# Minibinder mutations at the surface of an integrase core domain

The target was the integrase core domain from Mycoplasmatota.

Target sequence: MNIKKVHGLILTRYSVYRYMRLNQVQSIIRKKKFRWGARPHIKIPNLLKRDFTTERPNEKWSIDISYLFCKERILYLCAIKDMYDKSIVSYKISRFMSHDFVLNTVKMAISDVPQHQRLGLIIHSNQGAQFTSQVYSNLLKENNIKQSASFKGSCVDNSPIESWFSSLKSECAYLNDKMSESEMILKVEDYIKYYNEERLQKKIKELAPIQYRKQALSRFFI

Starting binder sequence: MSEEEDDAAQRGYTRALEKGLSPKSPAFKKAGEAFIRYIQEVMDLDYDQARDILLEVRAEFYR

This is the structural model for those sequences.
Amino acid sequence: MNIKKVHGLILTRYSVYRYMRLNQVQSIIRKKKFRWGARPHIKIPNLLKRDFTTERPNEKWSIDISYLFCKERILYLCAIKDMYDKSIVSYKISRFMSHDFVLNTVKMAISDVPQHQRLGLIIHSNQGAQFTSQVYSNLLKENNIKQSASFKGSCVDNSPIESWFSSLKSECAYLNDKMSESEMILKVEDYIKYYNEERLQKKIKELAPIQYRKQALSRFFI
Amino acid sequence: MSEEEDDAAQRGYTRALEKGLSPKSPAFKKAGEAFIRYIQEVMDLDYDQARDILLEVRAEFYR
């Protein structure tokens, strides 16, 4: 199938693509990407300093990415966890690491939480390149969300979500023999639903995270 | 980079880890470089940043 006259020329689909990627457009794109990625000097403060205590939902969220090894490939799991009600506010599983993957995880969480229910919200991450990009920081700023990041090399500041990833892996992803990609996606989605809706936890008055979250939201936000 | 090329880079590195290839072997190094290039493109990162992600993936695989 030939490329349409979008560029004022009649060309084959692979001739135009290959030429642009190898010789001219590829080089230009690499220079722009190198400049954006080569100097990540955005310093993100640590607003938590190991204080994970909260008094209400949507006060402090943790975000992180974990890697799931399937028979066929790596899957990436990005999740946002509320530090008050312990719920997974949003998550995305993707075959590809990308800016959109991380941004869409945040956008999904925001779409589910009206701004009046998250005034002063802090989203806390590690110093990974995924979270120190200008695109990520701009998204948080545009939505009136305070950005926080752990001190470089400090894993204790990101413990709550890392602990949850460990539970997911031991109780679901790696409980048995290695799973296929499709099986992993289904099992992880089922685990998160179970965790949010059915897993009773003593620290939140023997309620499941979503039950506790709904109860707290009705109490704090009329 | 096409989704087919991205997928091949990811599967190539995962397969190299599963085979237990020597870190010194040319095949393991080639798979690692392809993965790094993939991450550089899709995340707009420099080489060292993308390599740090590769090292995280490797560490997680052996945990």

Nothing here was measured experimentally; all structures and binding effects are computational predictions.

## From helix 2 into helix 3

The first trial made Val42Ser in helix 2 of the binder. The starting design could not be placed reliably on the target, so the valine had no assignable contacts. The prediction was that this mutation would greatly improve binding, and it became the baseline. Ser42 formed a hydrogen bond to the backbone of target Met97. Loops such as the one holding Met97 often leave backbone groups unpaired, and a small hydroxyl probably suited this one.

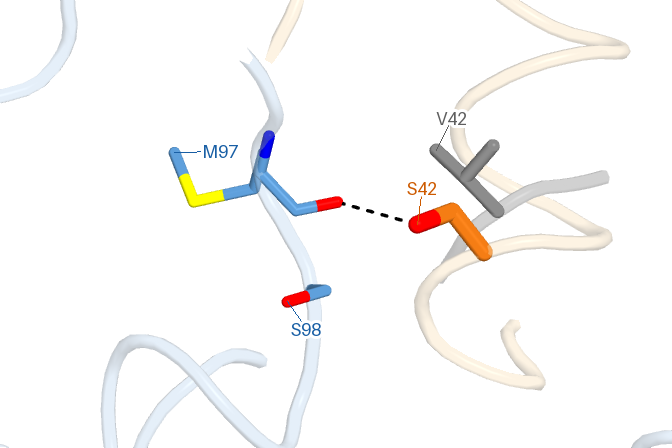
Val42Ser, with the old side chain in gray, the new one in orange, and target Met97 and Ser98 in blue. Each close-up shows one of several predicted models, with close polar atoms joined by dashes; the text goes by what most predictions agree on, which may be fewer bonds.

Gln49Glu changed a helix 3 glutamine that had hydrogen-bonded to target His41 and rested against His41 and Ala129. Predicted binding stayed about level, and the baseline stood. The binder shifted, with Glu49 keeping Ala129 and forming a salt bridge to target Arg39, which also bonded to the backbone of binder Asp44. One set of polar contacts seemed to have replaced another of similar worth.

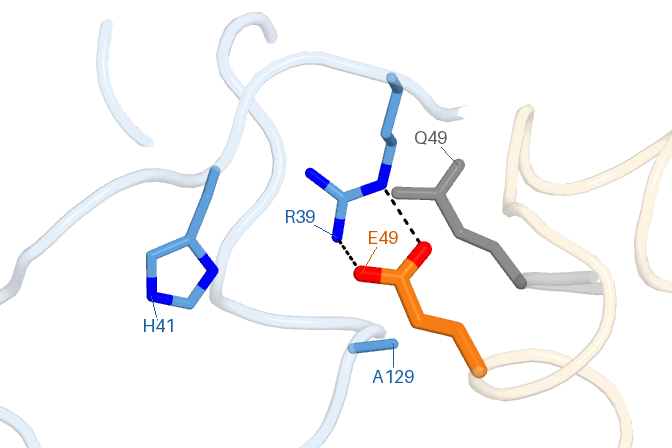
Gln49Glu beside target Arg39, His41 and Ala129.

Asp44Gly removed a side chain in the binder's loop that had only grazed target Arg39 and His99. The modeled complex suggested no real change in binding, and the mutation was not kept. The pose moved, and Gly44 made no lasting contact, so the aspartate had probably contributed little.

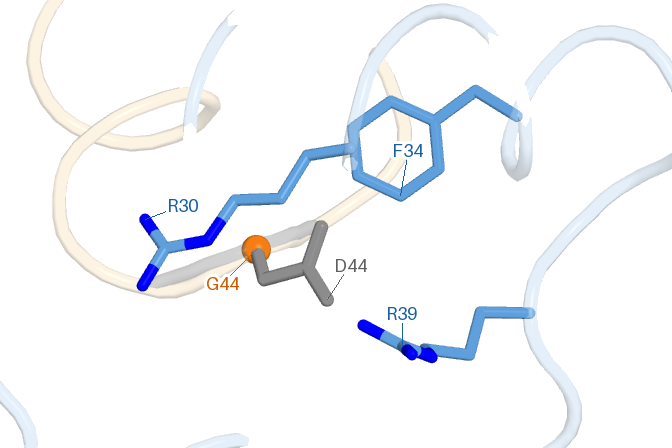
Asp44Gly with target Arg30, Phe34 and Arg39, the old binder superimposed on the new pose.

Ser42Asp replaced the serine bonded to the backbone of target Met97. Its computed effect was a large drop in binding, so serine stayed. Asp42 paired with target Arg30 in a shifted pose, and binder Gln10 and Val57 both lost target Ile74. Unlike a hydroxyl, a carboxylate cannot donate a hydrogen bond, and the new salt bridge apparently did not make up for the lost fit.

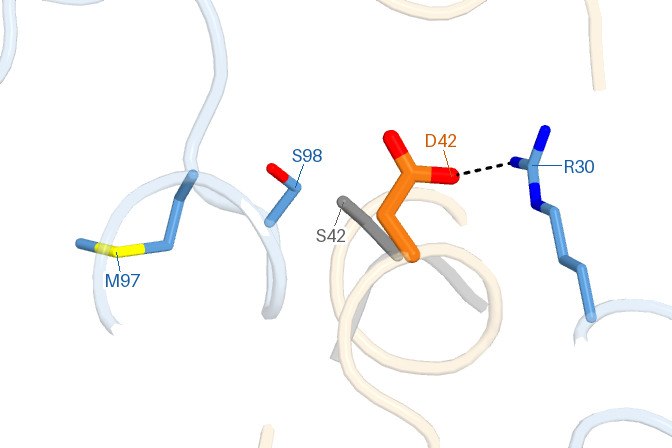
Ser42Asp with target Arg30, Met97 and Ser98.

## Helix 1 and its neighboring helices

Gln10Ile/Glu56Met exchanged two polar residues for hydrophobic ones. Gln10, in helix 1, had lain against target Ile74 and Tyr76 and hydrogen-bonded to Tyr76 and the Arg95 backbone. Glu56, in helix 3, had both touched and hydrogen-bonded to target Tyr67. With this pair, binding would probably be severely compromised, according to the prediction, and it was dropped. No reliable pose remained. Losing those side-chain hydrogen bonds was a plausible cause, but the two mutations could not be judged separately.

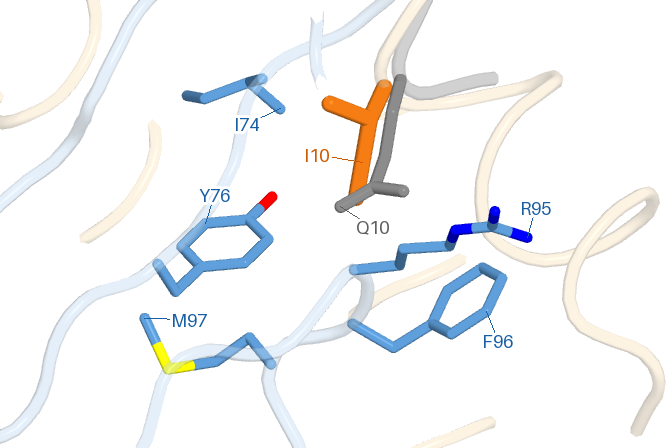
Gln10Ile with target Ile74, Tyr76, Arg95, Phe96 and Met97, the variant superimposed on the earlier pose.

Glu18His altered a helix 1 residue that had formed a salt bridge with target Lys178. Predicted binding went up, and His18 joined the baseline. The histidine still touched Lys178 and added a hydrogen bond to the backbone of target Cys70. As the binder resettled, its Thr14 met target Glu72 and Arg73 and its Asp44 paired with target Arg35, while its Gln10, Arg11 and Gln49 gave up some packing. The backbone bond may have helped seat helix 1 against this target loop.

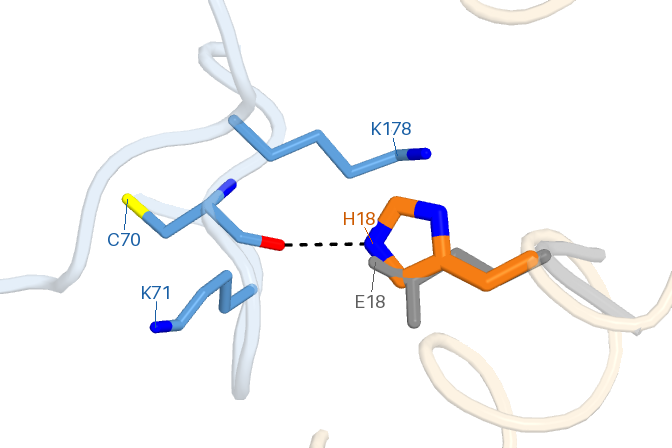
Glu18His with target Cys70, Lys71 and Lys178, the old binder superimposed on the new pose.

Arg37Lys/Met43Gln changed two residues of helix 2. Arg37 had no stable partner, whereas Met43 had nestled among target Met97, Ser98, His99 and Gln130, its backbone bonded to His99. The model suggested much looser binding, and neither mutation was kept. Lys37 also lacked a partner. Gln43 retained the backbone bond and added a bond to the Met97 backbone, but no longer packed against His99 or Gln130. In the altered pose, binder Ile39 left target Met97 and binder Glu60 left target Phe69. Losing methionine's nonpolar surface was the likelier cause, though it was not tested alone.

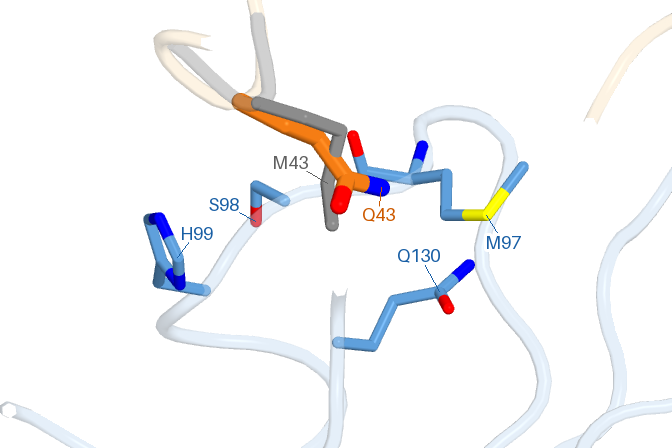
Met43Gln among target Met97, Ser98, His99 and Gln130.

Asp6Gln replaced a helix 1 aspartate lying against target Phe96. The predicted effect was improved binding, and the mutation was carried forward. Gln6 touched the same ring, while the pose shifted and binder Asp44 lost its salt bridge to target Arg35. The contacts did not explain the gain, although a neutral side chain may sit more comfortably than a carboxylate beside an aromatic ring.

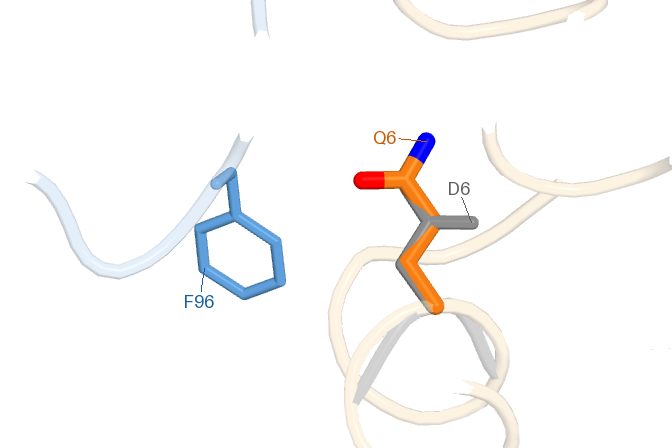
Asp6Gln with target Phe96, the old binder superimposed on the new pose.

Asp44Trp/Asp52Trp introduced two large rings. Loop residue Asp44 had been brushing target Trp36, Gly37 and Arg39, and Asp52 in helix 3 had no persistent contact. With both changes, binding was expected to weaken, so the aspartates stayed. Trp44 reached target His99 and Trp52 found no partner, while binder Glu3 and Arg11 slipped off target Phe96 and Glu72, respectively. The shift may have cost helix 1 more than the loop gained, but neither mutation could be singled out.

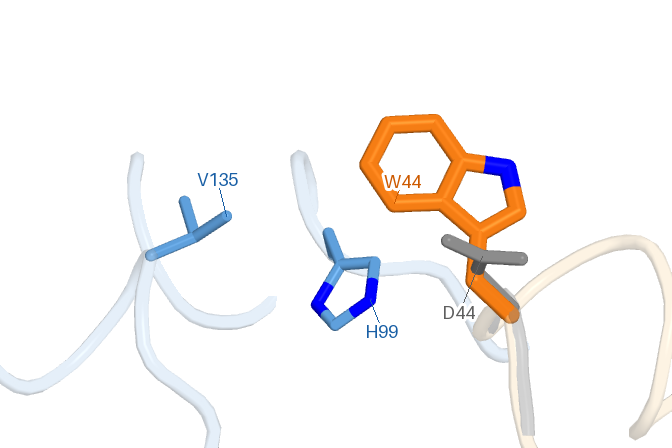
Asp44Trp with target His99 and Val135, the old binder superimposed on the new pose.

## Around the target's strands

Phe61Leu changed the helix 3 residue resting on target Phe69. Predicted binding fell sharply, and phenylalanine was retained. Leu61 still touched Phe69, but the binder moved. Its Asp7 gained a salt bridge to target Arg95 and its Gln10 regained Ile74, while its Arg11, Phe35 and Tyr38 lost their contacts with target Glu72, Ile74 and Tyr76, respectively. Ring against ring probably held the binder in a position that the smaller leucine could not maintain.

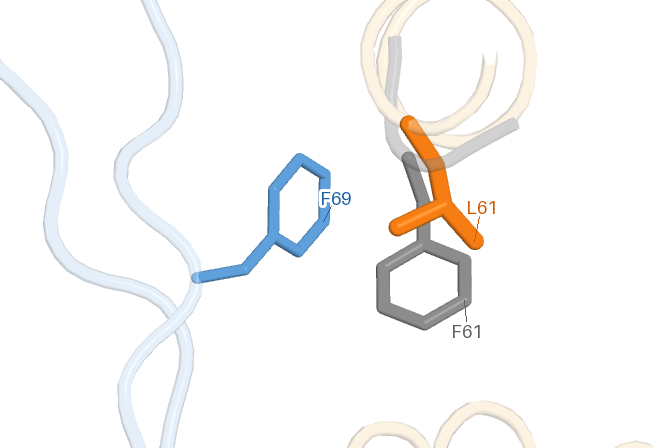
Phe61Leu beside target Phe69.

Glu60Ile replaced the neighboring glutamate, which had lain across target Tyr67 and Phe69 and formed a salt bridge with Lys169. The modeled complex indicated much the same binding, and the baseline stood. In a shifted pose, Ile60 touched only Tyr67. Salt bridges near water often bring little net benefit, and nonpolar contact with the tyrosine may have covered the loss.

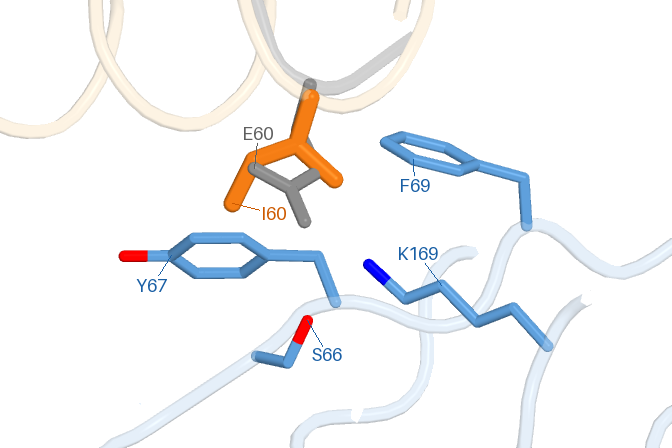
Glu60Ile with target Ser66, Tyr67, Phe69 and Lys169.

Gln10Met removed the helix 1 amide that touched target Tyr76 and hydrogen-bonded to both Tyr76 and the Arg95 backbone. Computed binding was greatly reduced, and the mutation was set aside. Met10 lay against target Arg73 and Ile74 without hydrogen bonds. Binder Glu3, Phe35 and Tyr38 also lost contacts with target Phe96, Ile74 and Tyr76, respectively. Because methionine and glutamine are similar in size, the result pointed to a need for hydrogen bonding here.

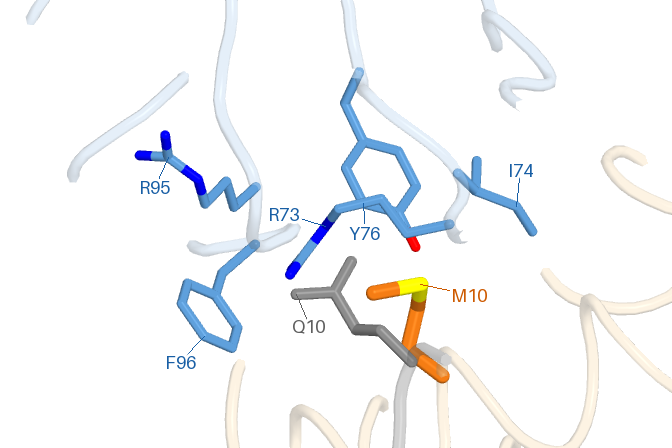
Gln10Met with target Arg73, Ile74, Tyr76, Arg95 and Phe96.

Phe35Tyr added a hydroxyl to a helix 2 ring that had leaned on target Ile74. The prediction was that binding would be essentially untouched, so the baseline kept phenylalanine. Tyr35 traded the Ile74 contact for a hydrogen bond to target Tyr76, while binder Tyr38 lost its own bond to that residue. One tyrosine seemed simply to have taken over from the other.

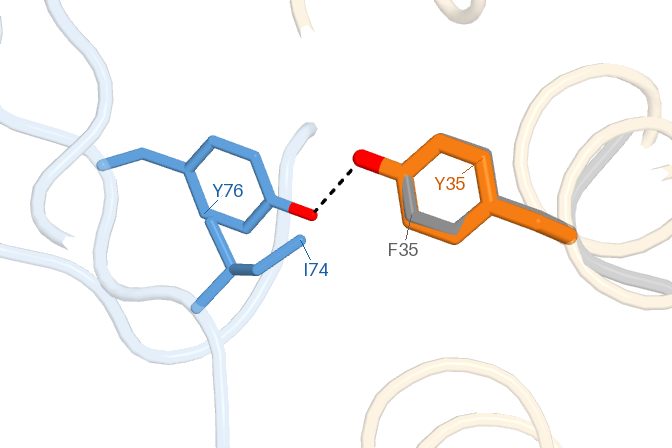
Phe35Tyr beside target Ile74 and Tyr76.

Leu55Tyr changed a helix 3 residue with no regular contact on the target. Predicted binding stayed put, and the mutation was not adopted. Tyr55 found no partner either, presumably because this position lay outside the interface.

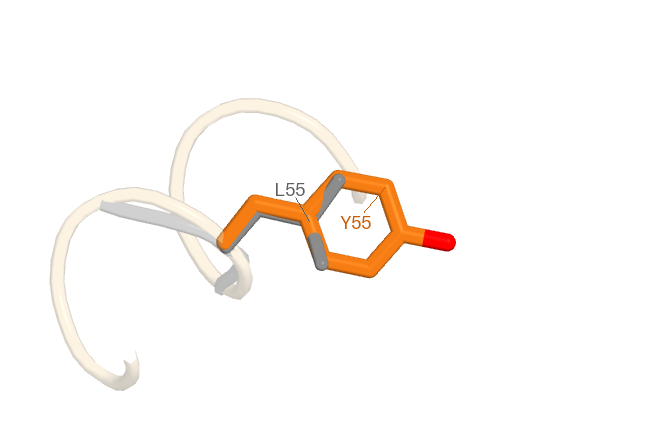
Leu55Tyr, with the old binder superimposed on the new pose and no target residue near enough to draw.

## Along the target's loops

Thr14Trp enlarged a helix 1 residue that had fitted against target Glu72 and Arg73 and hydrogen-bonded to the Ile74 backbone. The model suggested far looser binding, and threonine stayed. Trp14 spread over target Phe69, Cys70, Arg73, Ile74 and Lys178 and bonded to the backbones of Cys70 and Lys71. However, the Ile74 backbone bond vanished, as did the links from binder His18, Phe35 and Tyr38 to target Cys70, Ile74 and Tyr76. The bulky ring probably won its contacts by displacing the rest of the binder.

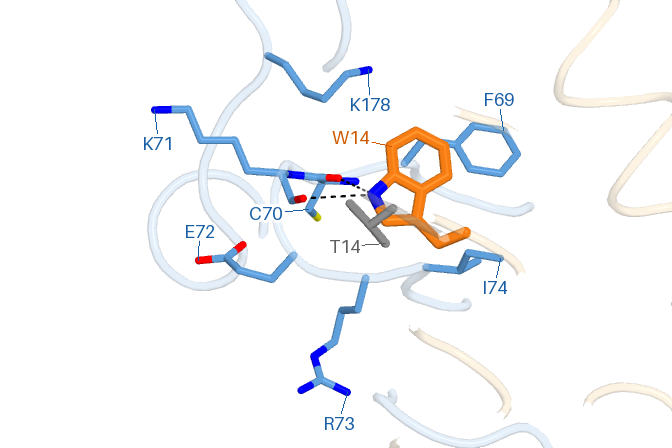
Thr14Trp with target Phe69, Cys70, Lys71, Glu72, Arg73, Ile74 and Lys178.

Ser42Leu replaced the helix 2 serine bonded to the backbone of target Met97. The effect on predicted binding was a large reduction, and the baseline was unchanged. Leu42 touched target Phe96, Met97 and Ser98, but its side chain could form no hydrogen bond. Taken with valine and aspartate, this suggested that the site preferred a small, neutral, polar residue.

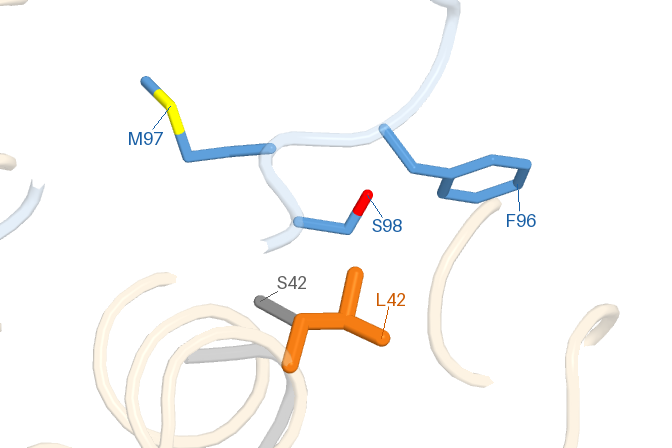
Ser42Leu beside target Phe96, Met97 and Ser98.

Gln6Ala shortened the helix 1 residue lying against target Phe96. Binding was expected to remain about the same with this change, and glutamine was kept. Ala6 still reached Phe96, while binder Arg11 came near the similarly charged target Arg95. Since alanine served about as well, the earlier gain here probably came from removing aspartate rather than from adding an amide.

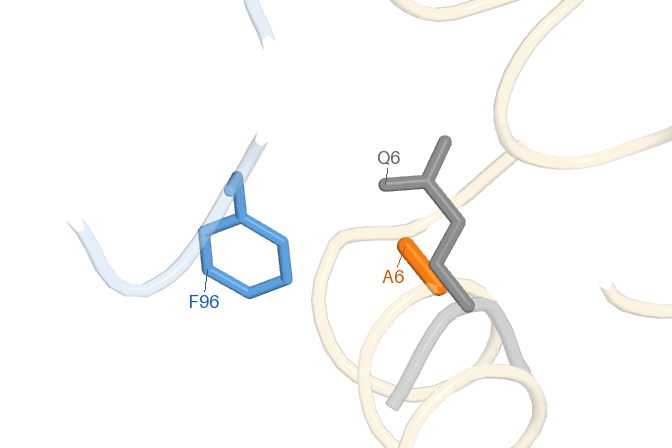
Gln6Ala beside target Phe96.

Gln10Asn/Phe35Tyr shortened the amide bonded to target Tyr76 and the Arg95 backbone, and added a hydroxyl to the ring touching target Ile74. Predicted binding rose, and the pair entered the baseline. In a shifted pose, Asn10 lay against target Arg73 and Ile74 and bonded to the Ile74 backbone. Binder Tyr35 and Tyr38 now both bonded to target Tyr76, although some packing on target Phe96 was lost. Phe35Tyr alone had made little difference, so the gain probably came from Asn10 or from the combination, with the shorter amide perhaps leaving Tyr76 free for both tyrosines.

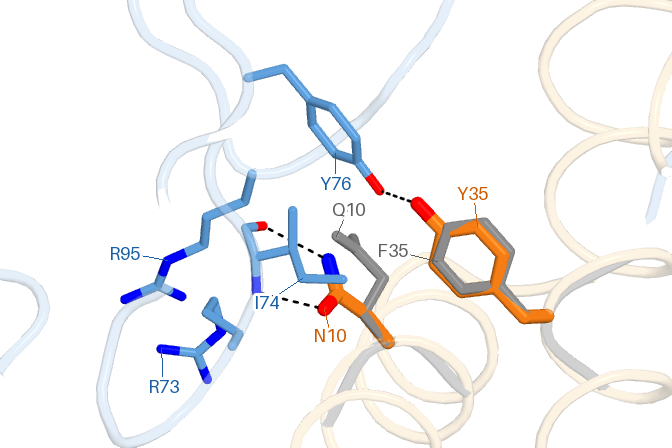
Gln10Asn/Phe35Tyr with target Arg73, Ile74, Tyr76 and Arg95, the old binder superimposed on the new pose.

## The interface as a whole

The best design carried Asp6Gln/Gln10Asn/Glu18His/Phe35Tyr/Val42Ser. It had a confidently modeled interface and was predicted to bind far better than the start.

Final binder sequence: MSEEEQDAANRGYTRALHKGLSPKSPAFKKAGEAYIRYIQESMDLDYDQARDILLEVRAEFYR

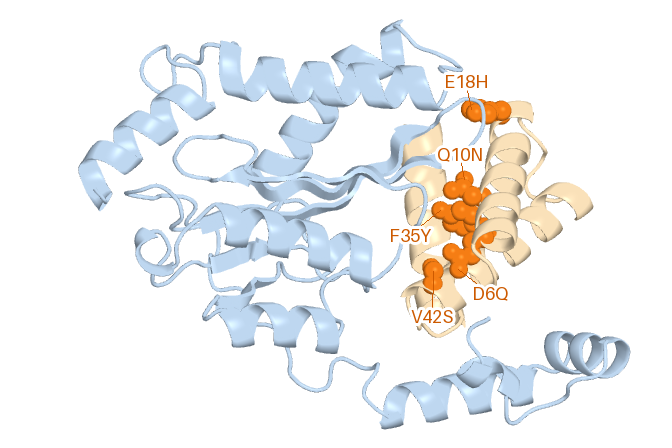
The final complex, with the target in pale blue, the binder in pale orange and the side chains that differ from the start as orange spheres.

The predictions favored polar side chains placed to reach the target's backbone: binder Ser42 at target Met97, binder Asn10 and Thr14 at target Ile74, and binder His18 at target Cys70. Around these bonds, they favored an aromatic ring at binder position 61 against target Phe69, an uncharged residue at position 6 beside target Phe96 and, less certainly, methionine at position 43 against target His99 and Gln130. Binder Tyr35 and Tyr38 suited target Tyr76 when accompanied by Asn10. Binder positions 44, 49, 55 and 60 each tolerated the single mutation tried there.

The predictions argued against hydrophobic replacements at binder positions 10 and 42, a negative charge at 6 or 42, a bulky ring at 14, leucine at 61, and paired tryptophans at 44 and 52. Above all, they favored keeping the hydrogen bonds to the target's backbone over trading them for extra packing.